An aspartate on a β-strand, flanked by a glutamate and a pair of valines, marks the site where a nanobody meets a dehydratase from Halobacteria. Every structure and effect described here is computed, and none rests on a binding measurement.

Target: MTTTPTEGETRTFSRTFTNEEVAAFADLSGDRGQHHVEGETPMVHGLLTATLPTKIGGDMDFIAREMTFQFRRPVYVGEEITCETTVEDVVSSPERHEMVVSFACKNEDDEVVLAGDIDGVIFRN

Starting nanobody: QVQLVESGGALVQPGGSLRLSCAASGFTSSSYIARWYRQAPGKEREWVAGMEKYGLGTSYEDSVKGRFTISRDDARNTVYLQMNSLKPEDTAVYYCNVQRLRDYWGQGTQVTVSS

Predicted complex (target, then binder):
């Protein structure tokens, strides 16, 4: 769905990461640090948690040029993490919408685990 | 709507101190670069200090290094400039600038350093 983005617009997406997903990401990425592969509740890779804001971006056909991630707290398998993005700035031309999108991902205790922003574009038809 | 309001400008004697504040409303996060500029009478506006997004780094114009400190309070969405050891050449209107994709400017606050 390609709509014109609006400053202040928010989107949310939540996931509960599983052992299988963490194991798959360890294989895909090659990051097999012991805290990601040992135990029943391993730590989720920071970049796996970062798929929450980038999935929201993908839904918008947003092409990121620069991403800033602040990994504030560890995330463990079984925790439900909710990401909220906010469109902060939009500058539009006939060819594209240039955008800055901020995000915060929170655990079930409403604590921020990941925050940051993404600068990029959505091309227009 | 984004607004920046500077405050704290005053008349002070050389050697004195002031803290300038820039209240930023209409922002939902601290994902912006914050800067202070100043403009003395008859001169062009010049950059004074900057702070990266999320406070990740600071930089200063050479003549203010060691005397001025930029900081931010994200809970209050406020950017500060602590100015110590003020000199007559620091006399200027000081402007807050916040940048994401766009630049946002405040109205300025007058600082006068006079013996």
């Amino acid at each position: 769905m390609t709509t014109t983005p609006t400053e202040g617009e928010t989107r949310t997406f939540s996931r509960t990461f599983t052992n299988e997903e963490v194991a798959a990401f360890a294989d895909l990425s090659g990051d097999r640090g012991q805290h990601h592969v040992e135990g029943e509740t391993p730590m989720v890779h920071g970049l796996l948690t970062a798929t929450l804001p980038t999935k929201i971006g993908g839904d918008m056909d947003f092409i990121a040029r620069e991403m800033t991630f602040q990994f504030r707290r560890p995330v463990y398998v079984g925790e439900e993490i909710t990401c909220e993005t906010t469109v902060e700035d939009v500058v539009s031309s006939p060819e594209r919408h240039e955008m800055v999108v901020s995000f915060a991902c929170k655990n079930e205790d409403d604590e921020v685990v990941l925050a940051g922003d993404i600068d990029g574009v959505i091309f227009r038809n | 709507q984004v607004q920046l309001v500077e405050s704290g400008g005053a008349l002070v004697q050389p050697g004195g101190s002031l803290r300038l504040s820039c209240a930023a409303s209409g922002f939902t996060s601290s994902s912006y670069i914050a800067r202070w500029y100043r403009q003395a009478p008859g001169k062009e506006r010049e950059w004074v200090a900057g702070m990266e997004k999320y406070g990740l780094g600071t930089s200063y114009e050479d003549s203010v290094k060691g005397r001025f400190t930029i900081s931010r309070d994200d809970a209050r969405n406020t950017v500060y400039l602590q100015m110590n050891s003020l000199k007559p050449e620091d006399t200027a209107v000081y402007y807050c600038n916040v940048q994401r994709l766009r630049d946002y400017w405040g109205q300025g606050t007058q600082v006068t350093v006079s013996s």

Numbering runs sequentially along each chain and follows no antibody scheme. That aspartate, target Asp89, faces the binder's CDR3 loop, while CDR1 and CDR2 lie near target Asp117. Every edit is in the binder, and each mutant is compared with its parent, the best design so far.

## Mutant 1

Is predicted binding up, down or flat after p.Ser29Phe with p.Tyr104Ser?

Down. In the parent, Ser29 of CDR1 grazes target Ser102, and Tyr104 of CDR3 hydrogen-bonds to target Asp89. The mutant has no reliable pose, so added bulk at 29 and lost reach at 104 both remain possible causes.

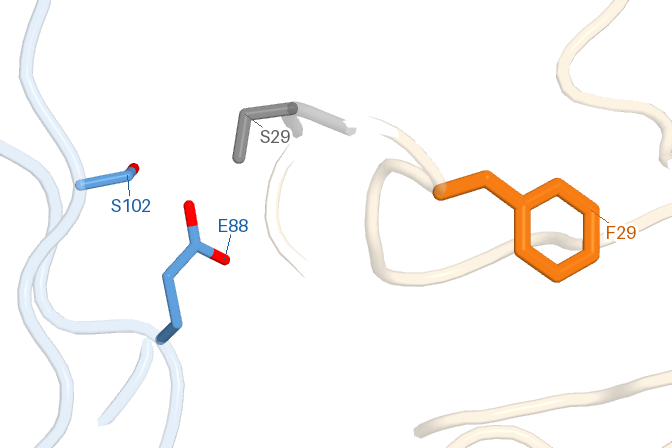
p.Ser29Phe, overlaid on the parent's pose near target Glu88 and Ser102, with the old side chain gray, the new one orange and target residues blue. Dashes in these pictures mark polar contacts in a single prediction; the description keeps to bonds found in a majority of the models.

## Mutant 2

Would p.Leu101Phe with p.Arg102Ser likely compromise the binder's hold?

Yes, the modelled hold loosens. The parent's Leu101 nestles against target Asp89, Val91, Glu98, Met99 and Val100, while Arg102 forms a salt bridge with target Glu7. Altering both shape and charge leaves the placement uncertain, and neither edit can be blamed alone.

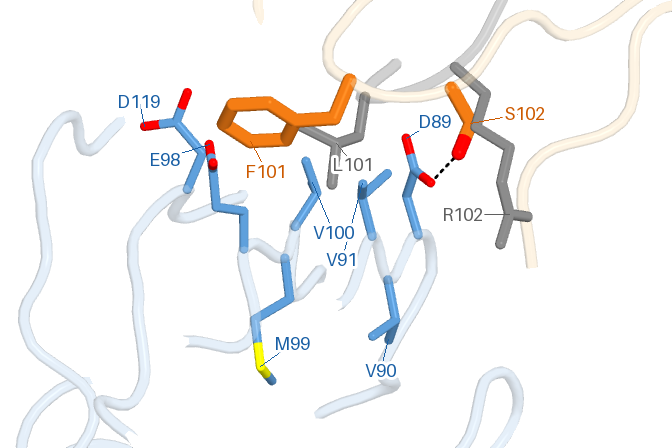
p.Leu101Phe and p.Arg102Ser near target Asp89, Val91 and Val100.

## Mutant 3

Does p.Arg102Gly leave the target bound more firmly than the parent does?

No, less firmly, by prediction. Besides pairing with target Glu7, Arg102 hydrogen-bonds to target Asp89 and the Val90 backbone. Glycine removes the charge and probably loosens the loop, and no convincing pose emerges.

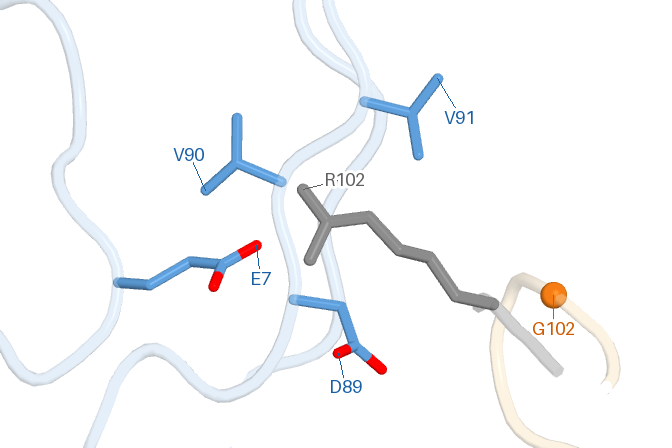
p.Arg102Gly near target Glu7, Asp89 and Val90.

## Mutant 4

Does p.Ser31Thr affect how the binder binds?

It seems to: computed binding weakens. Ser31 of CDR1 rests against target Asp117, whereas the threonine mutant cannot be placed with confidence. A branch so close to the backbone may fit poorly here.

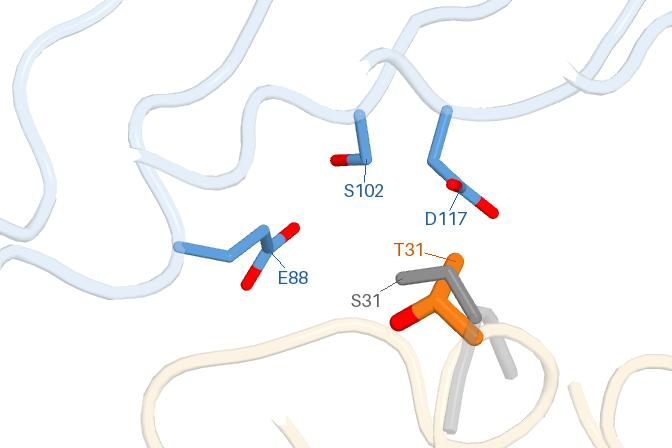
p.Ser31Thr near target Glu88, Ser102 and Asp117.

## Mutant 5

Hypothetically, would p.Tyr104Gln make this binder worse or better?

Worse, the prediction says. Glutamine could in principle replace the tyrosine's hydrogen bond to target Asp89, yet the pose becomes unreliable. The rigid ring may be needed to position the donor.

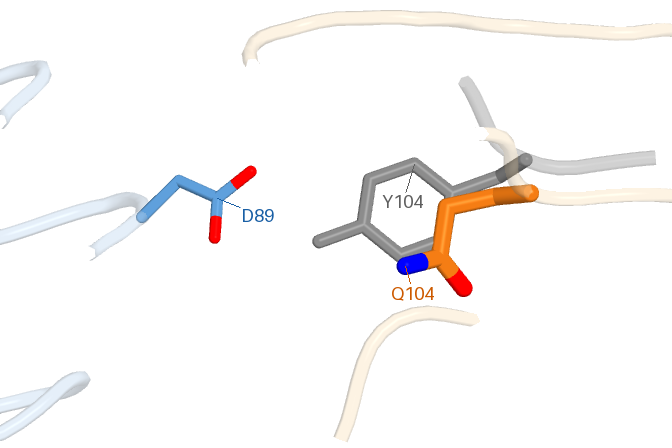
p.Tyr104Gln beside target Asp89.

## Mutant 6

How do p.Arg100Lys and p.Leu101Phe together alter the interaction?

The predicted interaction is diminished. The parent's Arg100 forms salt bridges with target Glu88 and Asp89. Lysine keeps the charge, but no dependable pose results. Suspicion falls on Phe101, shared with mutant 2, though it is never tested alone.

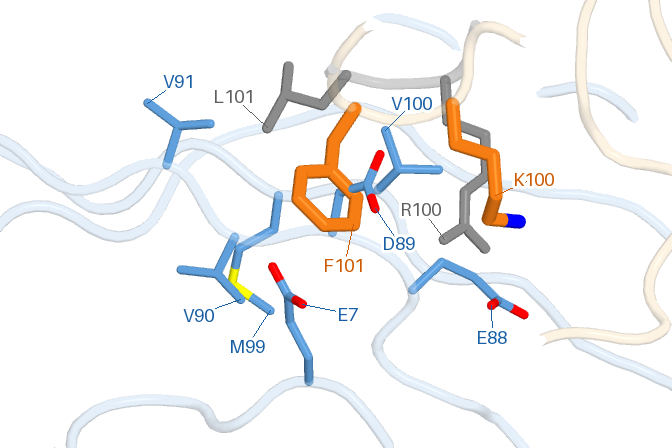
p.Arg100Lys and p.Leu101Phe, overlaid on the parent's pose near target Glu88, Asp89 and Val100.

## Mutant 7

After p.Arg102Lys, is computed binding up, down or flat?

Up, so this becomes the parent. Lysine keeps the salt bridge to target Glu7 and the backbone bond to Asp89. It gives up the bond to target Val90 but lies against Asp89 and Val91, suggesting that a slimmer cation fits better.

Elsewhere, binder Ser29 and Tyr54 gain hydrogen bonds to target Asp117 and Thr68, respectively. Binder Thr28 loses its bond to target Glu88, and Lys53 its salt bridge to target Asp117.

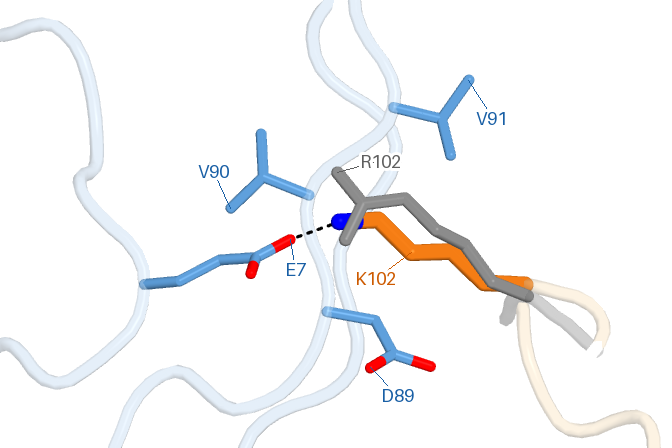
p.Arg102Lys near target Glu7, Asp89, Val90 and Val91.

## Mutant 8

Would p.Thr28Asn with p.Arg100Leu likely loosen the hold?

Unlikely; it is predicted to tighten, and both edits carry forward. Thr28 only skims target Gly116 and Asp117, whereas Asn28 bonds through its backbone to target Glu88. Leu100 rests on target Asp89 in place of arginine's salt bridge, and Lys102 now pairs with that aspartate. The charge at 100 looks dispensable, but the credit cannot be divided.

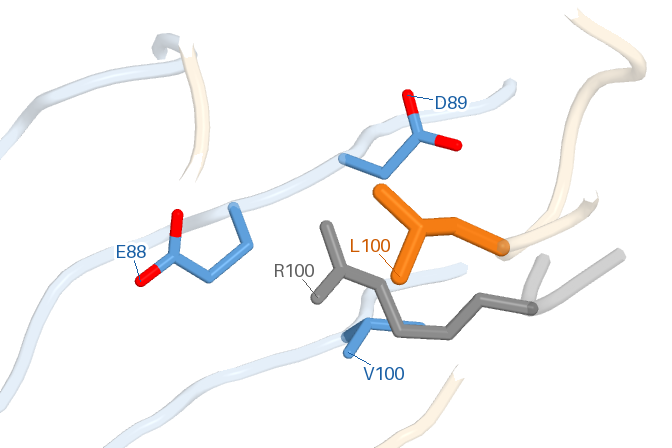
p.Arg100Leu near target Glu88, Asp89 and Val100.

## Mutant 9

Is the target bound more firmly with p.Lys102Gly?

No, far less firmly in the prediction. The parent's lysine bridges target Glu7 and Asp89 and leans on Val91. Glycine can do none of this, and again there is no trustworthy pose.

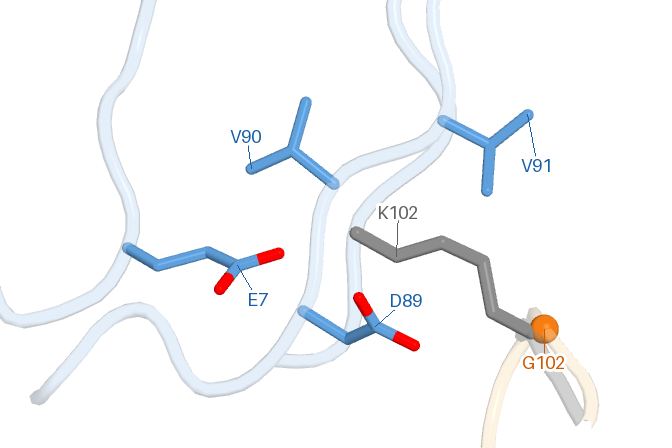
p.Lys102Gly near target Glu7, Asp89 and Val91.

## Mutant 10

Does p.Tyr54Ile affect binding?

It doesn't appear to: the prediction is about level, and the parent stays. Tyr54 of CDR2 hydrogen-bonds to target Thr68 and Asp117, while isoleucine makes no lasting contact. Those bonds may add little, perhaps because water serves these polar groups equally well.

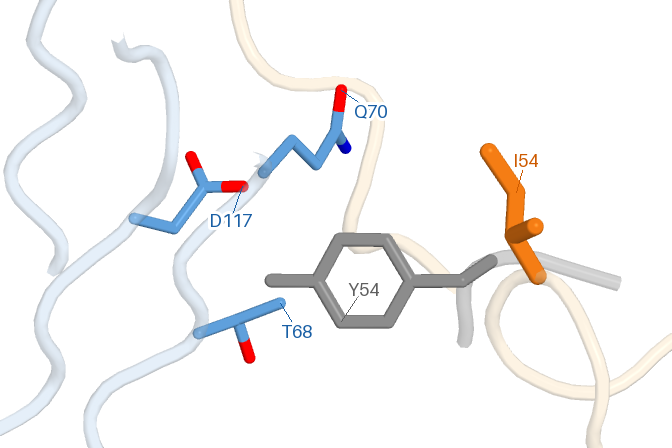
p.Tyr54Ile near target Thr68, Gln70 and Asp117.

## Mutant 11

Would p.Leu100Tyr make the binder worse or better?

Worse, as modelled. Tyrosine keeps leucine's contact with target Asp89 and also reaches Val100. Meanwhile, binder Asn28 gains a hydrogen bond to target Thr86, and Ser29 loses its bond to target Asp117. The larger ring may nudge CDR1 out of position.

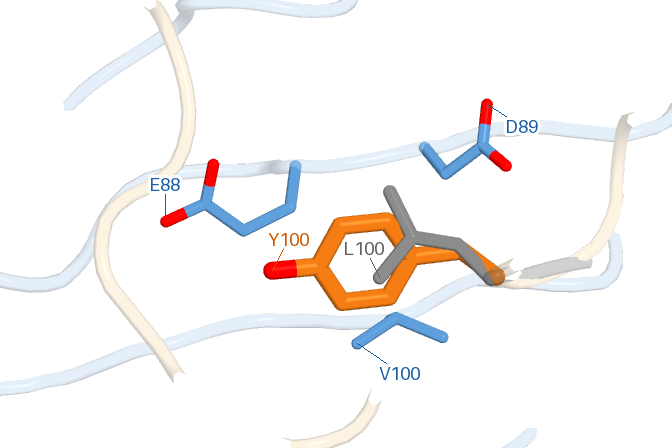
p.Leu100Tyr near target Glu88, Asp89 and Val100.

## Mutant 12

What does p.Lys102Arg do to the interaction?

It diminishes the computed interaction. Arginine reproduces lysine's contacts with target Glu7, Asp89 and Val91, although binder Tyr54 loses its bond to target Thr68. The contacts hardly explain the drop, but the preference for lysine agrees with mutant 7.

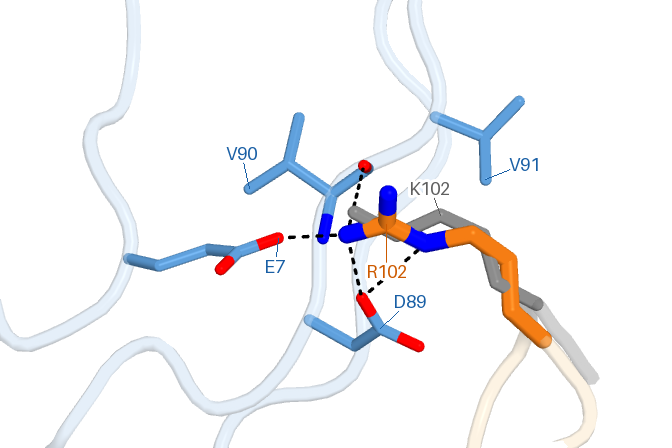
p.Lys102Arg near target Glu7, Asp89 and Val91.

## Mutant 13

Up, down or flat: where does predicted binding go with p.Tyr54Leu?

Flat, and tyrosine is kept. Leucine only brushes target Thr68 and cannot make the tyrosine's hydrogen bonds. As with isoleucine, losing them seems to cost little.

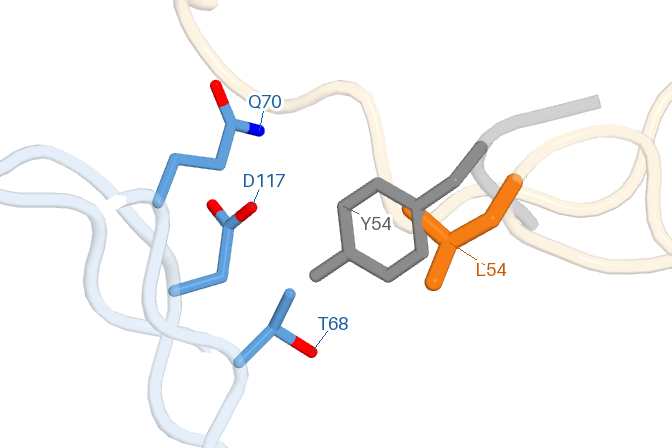
p.Tyr54Leu near target Thr68, Gln70 and Asp117.

## Mutant 14

Would p.Tyr54Met with p.Leu101Gly likely compromise the hold?

Yes, a weaker hold is expected. Met54 trades hydrogen bonds for packing against target Thr68 and Gln70. Gly101 keeps the backbone bond to target Asp89 but abandons leucine's largely nonpolar patch, and Lys102 loses its salt bridge to that aspartate. Since position 54 tolerates other aliphatic residues, glycine is the likelier cause.

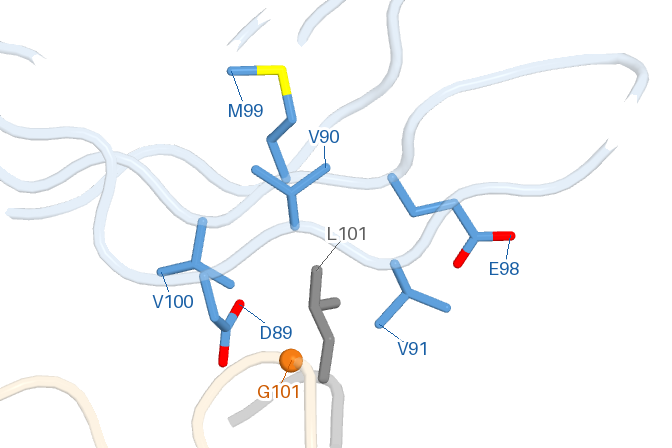
p.Leu101Gly near target Asp89, Val90, Val91, Met99 and Val100.

## Mutant 15

Do p.Ser30Asn and p.Leu101Trp leave the target more firmly bound?

No, much less firmly, by computation. Ser30 of CDR1 has only a glancing contact with target Asp117, whereas Leu101 sits closely among the target's valines. Tryptophan may be too large for that space, but with paired edits and no credible pose this remains an inference.

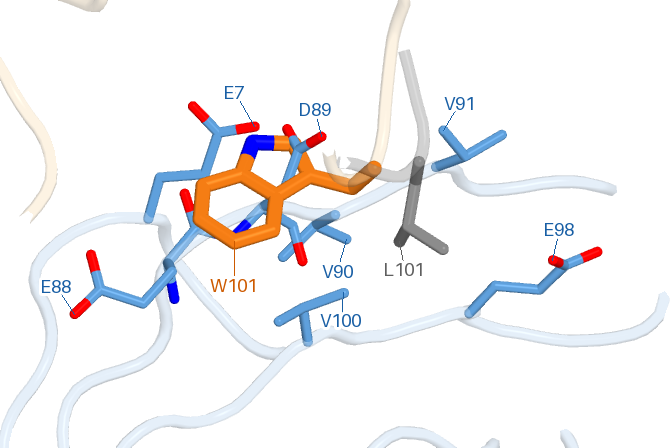
p.Leu101Trp, overlaid on the parent's pose near target Val90, Val91, Glu98 and Val100.

## Mutant 16

Does p.Ser31Tyr make a difference to binding?

It seems to: predicted binding improves greatly, and this becomes the parent. Serine merely rests on target Asp117. Tyrosine lies against target Glu66, Val100, Asp117 and Asp119, and hydrogen-bonds to Glu66 and Asp119. Its ring apparently carries a hydroxyl to carboxylates beyond the reach of serine or threonine, outweighing binder Tyr54's lost bond to target Thr68.

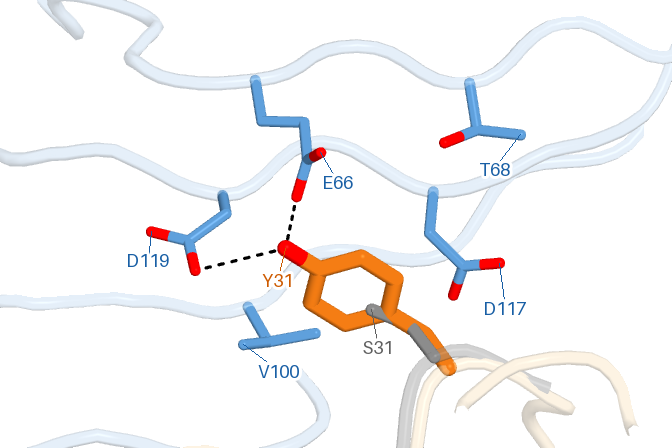
p.Ser31Tyr near target Glu66, Val100, Asp117 and Asp119.

## Mutant 17

Hypothetically, is the binder worse or better with p.Lys102Ser?

Worse, according to the prediction. Serine hydrogen-bonds to target Asp89 and keeps the backbone bond there. It loses the salt bridges to target Glu7 and Asp89 and the contacts with Val90 and Val91, so a short, neutral donor seems a poor substitute.

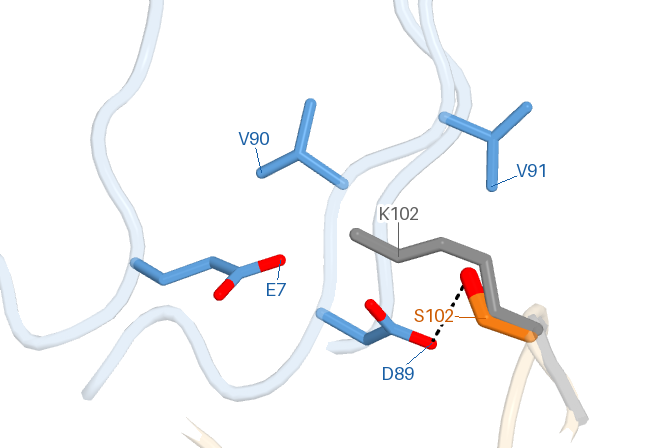
p.Lys102Ser near target Glu7, Asp89, Val90 and Val91.

## Mutant 18

How does p.Tyr54Pro change the interaction?

The modelled interaction is sharply diminished. Proline gives up tyrosine's contacts with target Thr68 and Asp117, and binder Tyr31 loses touch with target Val100 and Asp119. Isoleucine shed the contacts at 54 harmlessly in an earlier parent, so proline's constrained backbone may be distorting CDR2 and unsettling Tyr31.

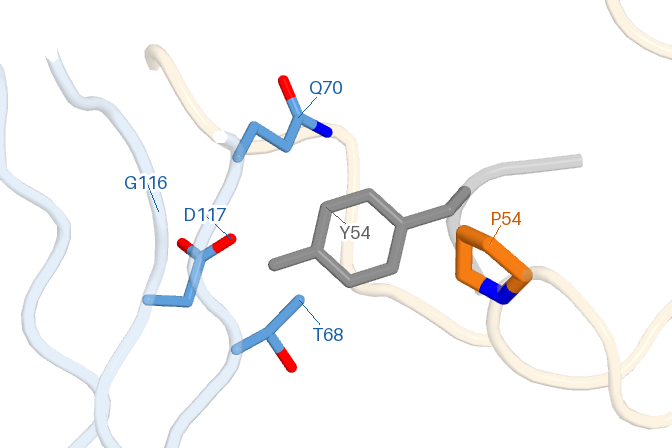
p.Tyr54Pro near target Thr68, Gln70 and Asp117.

## What the target wants

The best design is mutant 16, carrying p.Thr28Asn, p.Ser31Tyr, p.Arg100Leu and p.Arg102Lys. It is predicted to bind far better than the starting nanobody, with a confidently modelled interface.

Final nanobody: QVQLVESGGALVQPGGSLRLSCAASGFNSSYYIARWYRQAPGKEREWVAGMEKYGLGTSYEDSVKGRFTISRDDARNTVYLQMNSLKPEDTAVYYCNVQLLKDYWGQGTQVTVSS

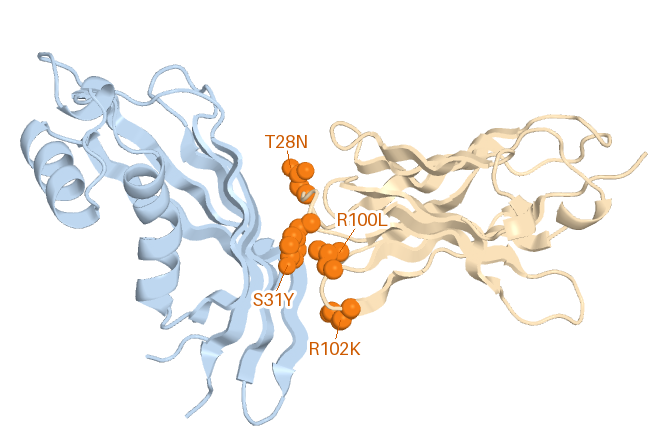
The final complex, with the target pale blue, the binder pale orange and side chains that differ from the start as orange spheres.

The predictions favor a CDR3 anchored on target Asp89 by backbone bonds from binder positions 101 and 102. They favor lysine at 102, pairing with target Glu7 and Asp89, and tyrosine at 104 as a hydrogen-bond donor. Leucine appears to suit the valine-rich patch facing 101, though every replacement there comes with another edit.

In CDR1, the predictions strongly favor tyrosine at 31, reaching target Glu66 and Asp119. Asn28 and Leu100 are favored as a pair, and position 54 accepts tyrosine, isoleucine or leucine in the parent where they are compared.

The predictions count against glycine, serine or arginine at 102, threonine at 31, tyrosine at 100, glutamine at 104, proline at 54 and, less certainly, glycine or aromatic rings at 101. Acidic as this site is, they favor a well-placed positive charge and closely fitting neighbors over simply keeping every cation.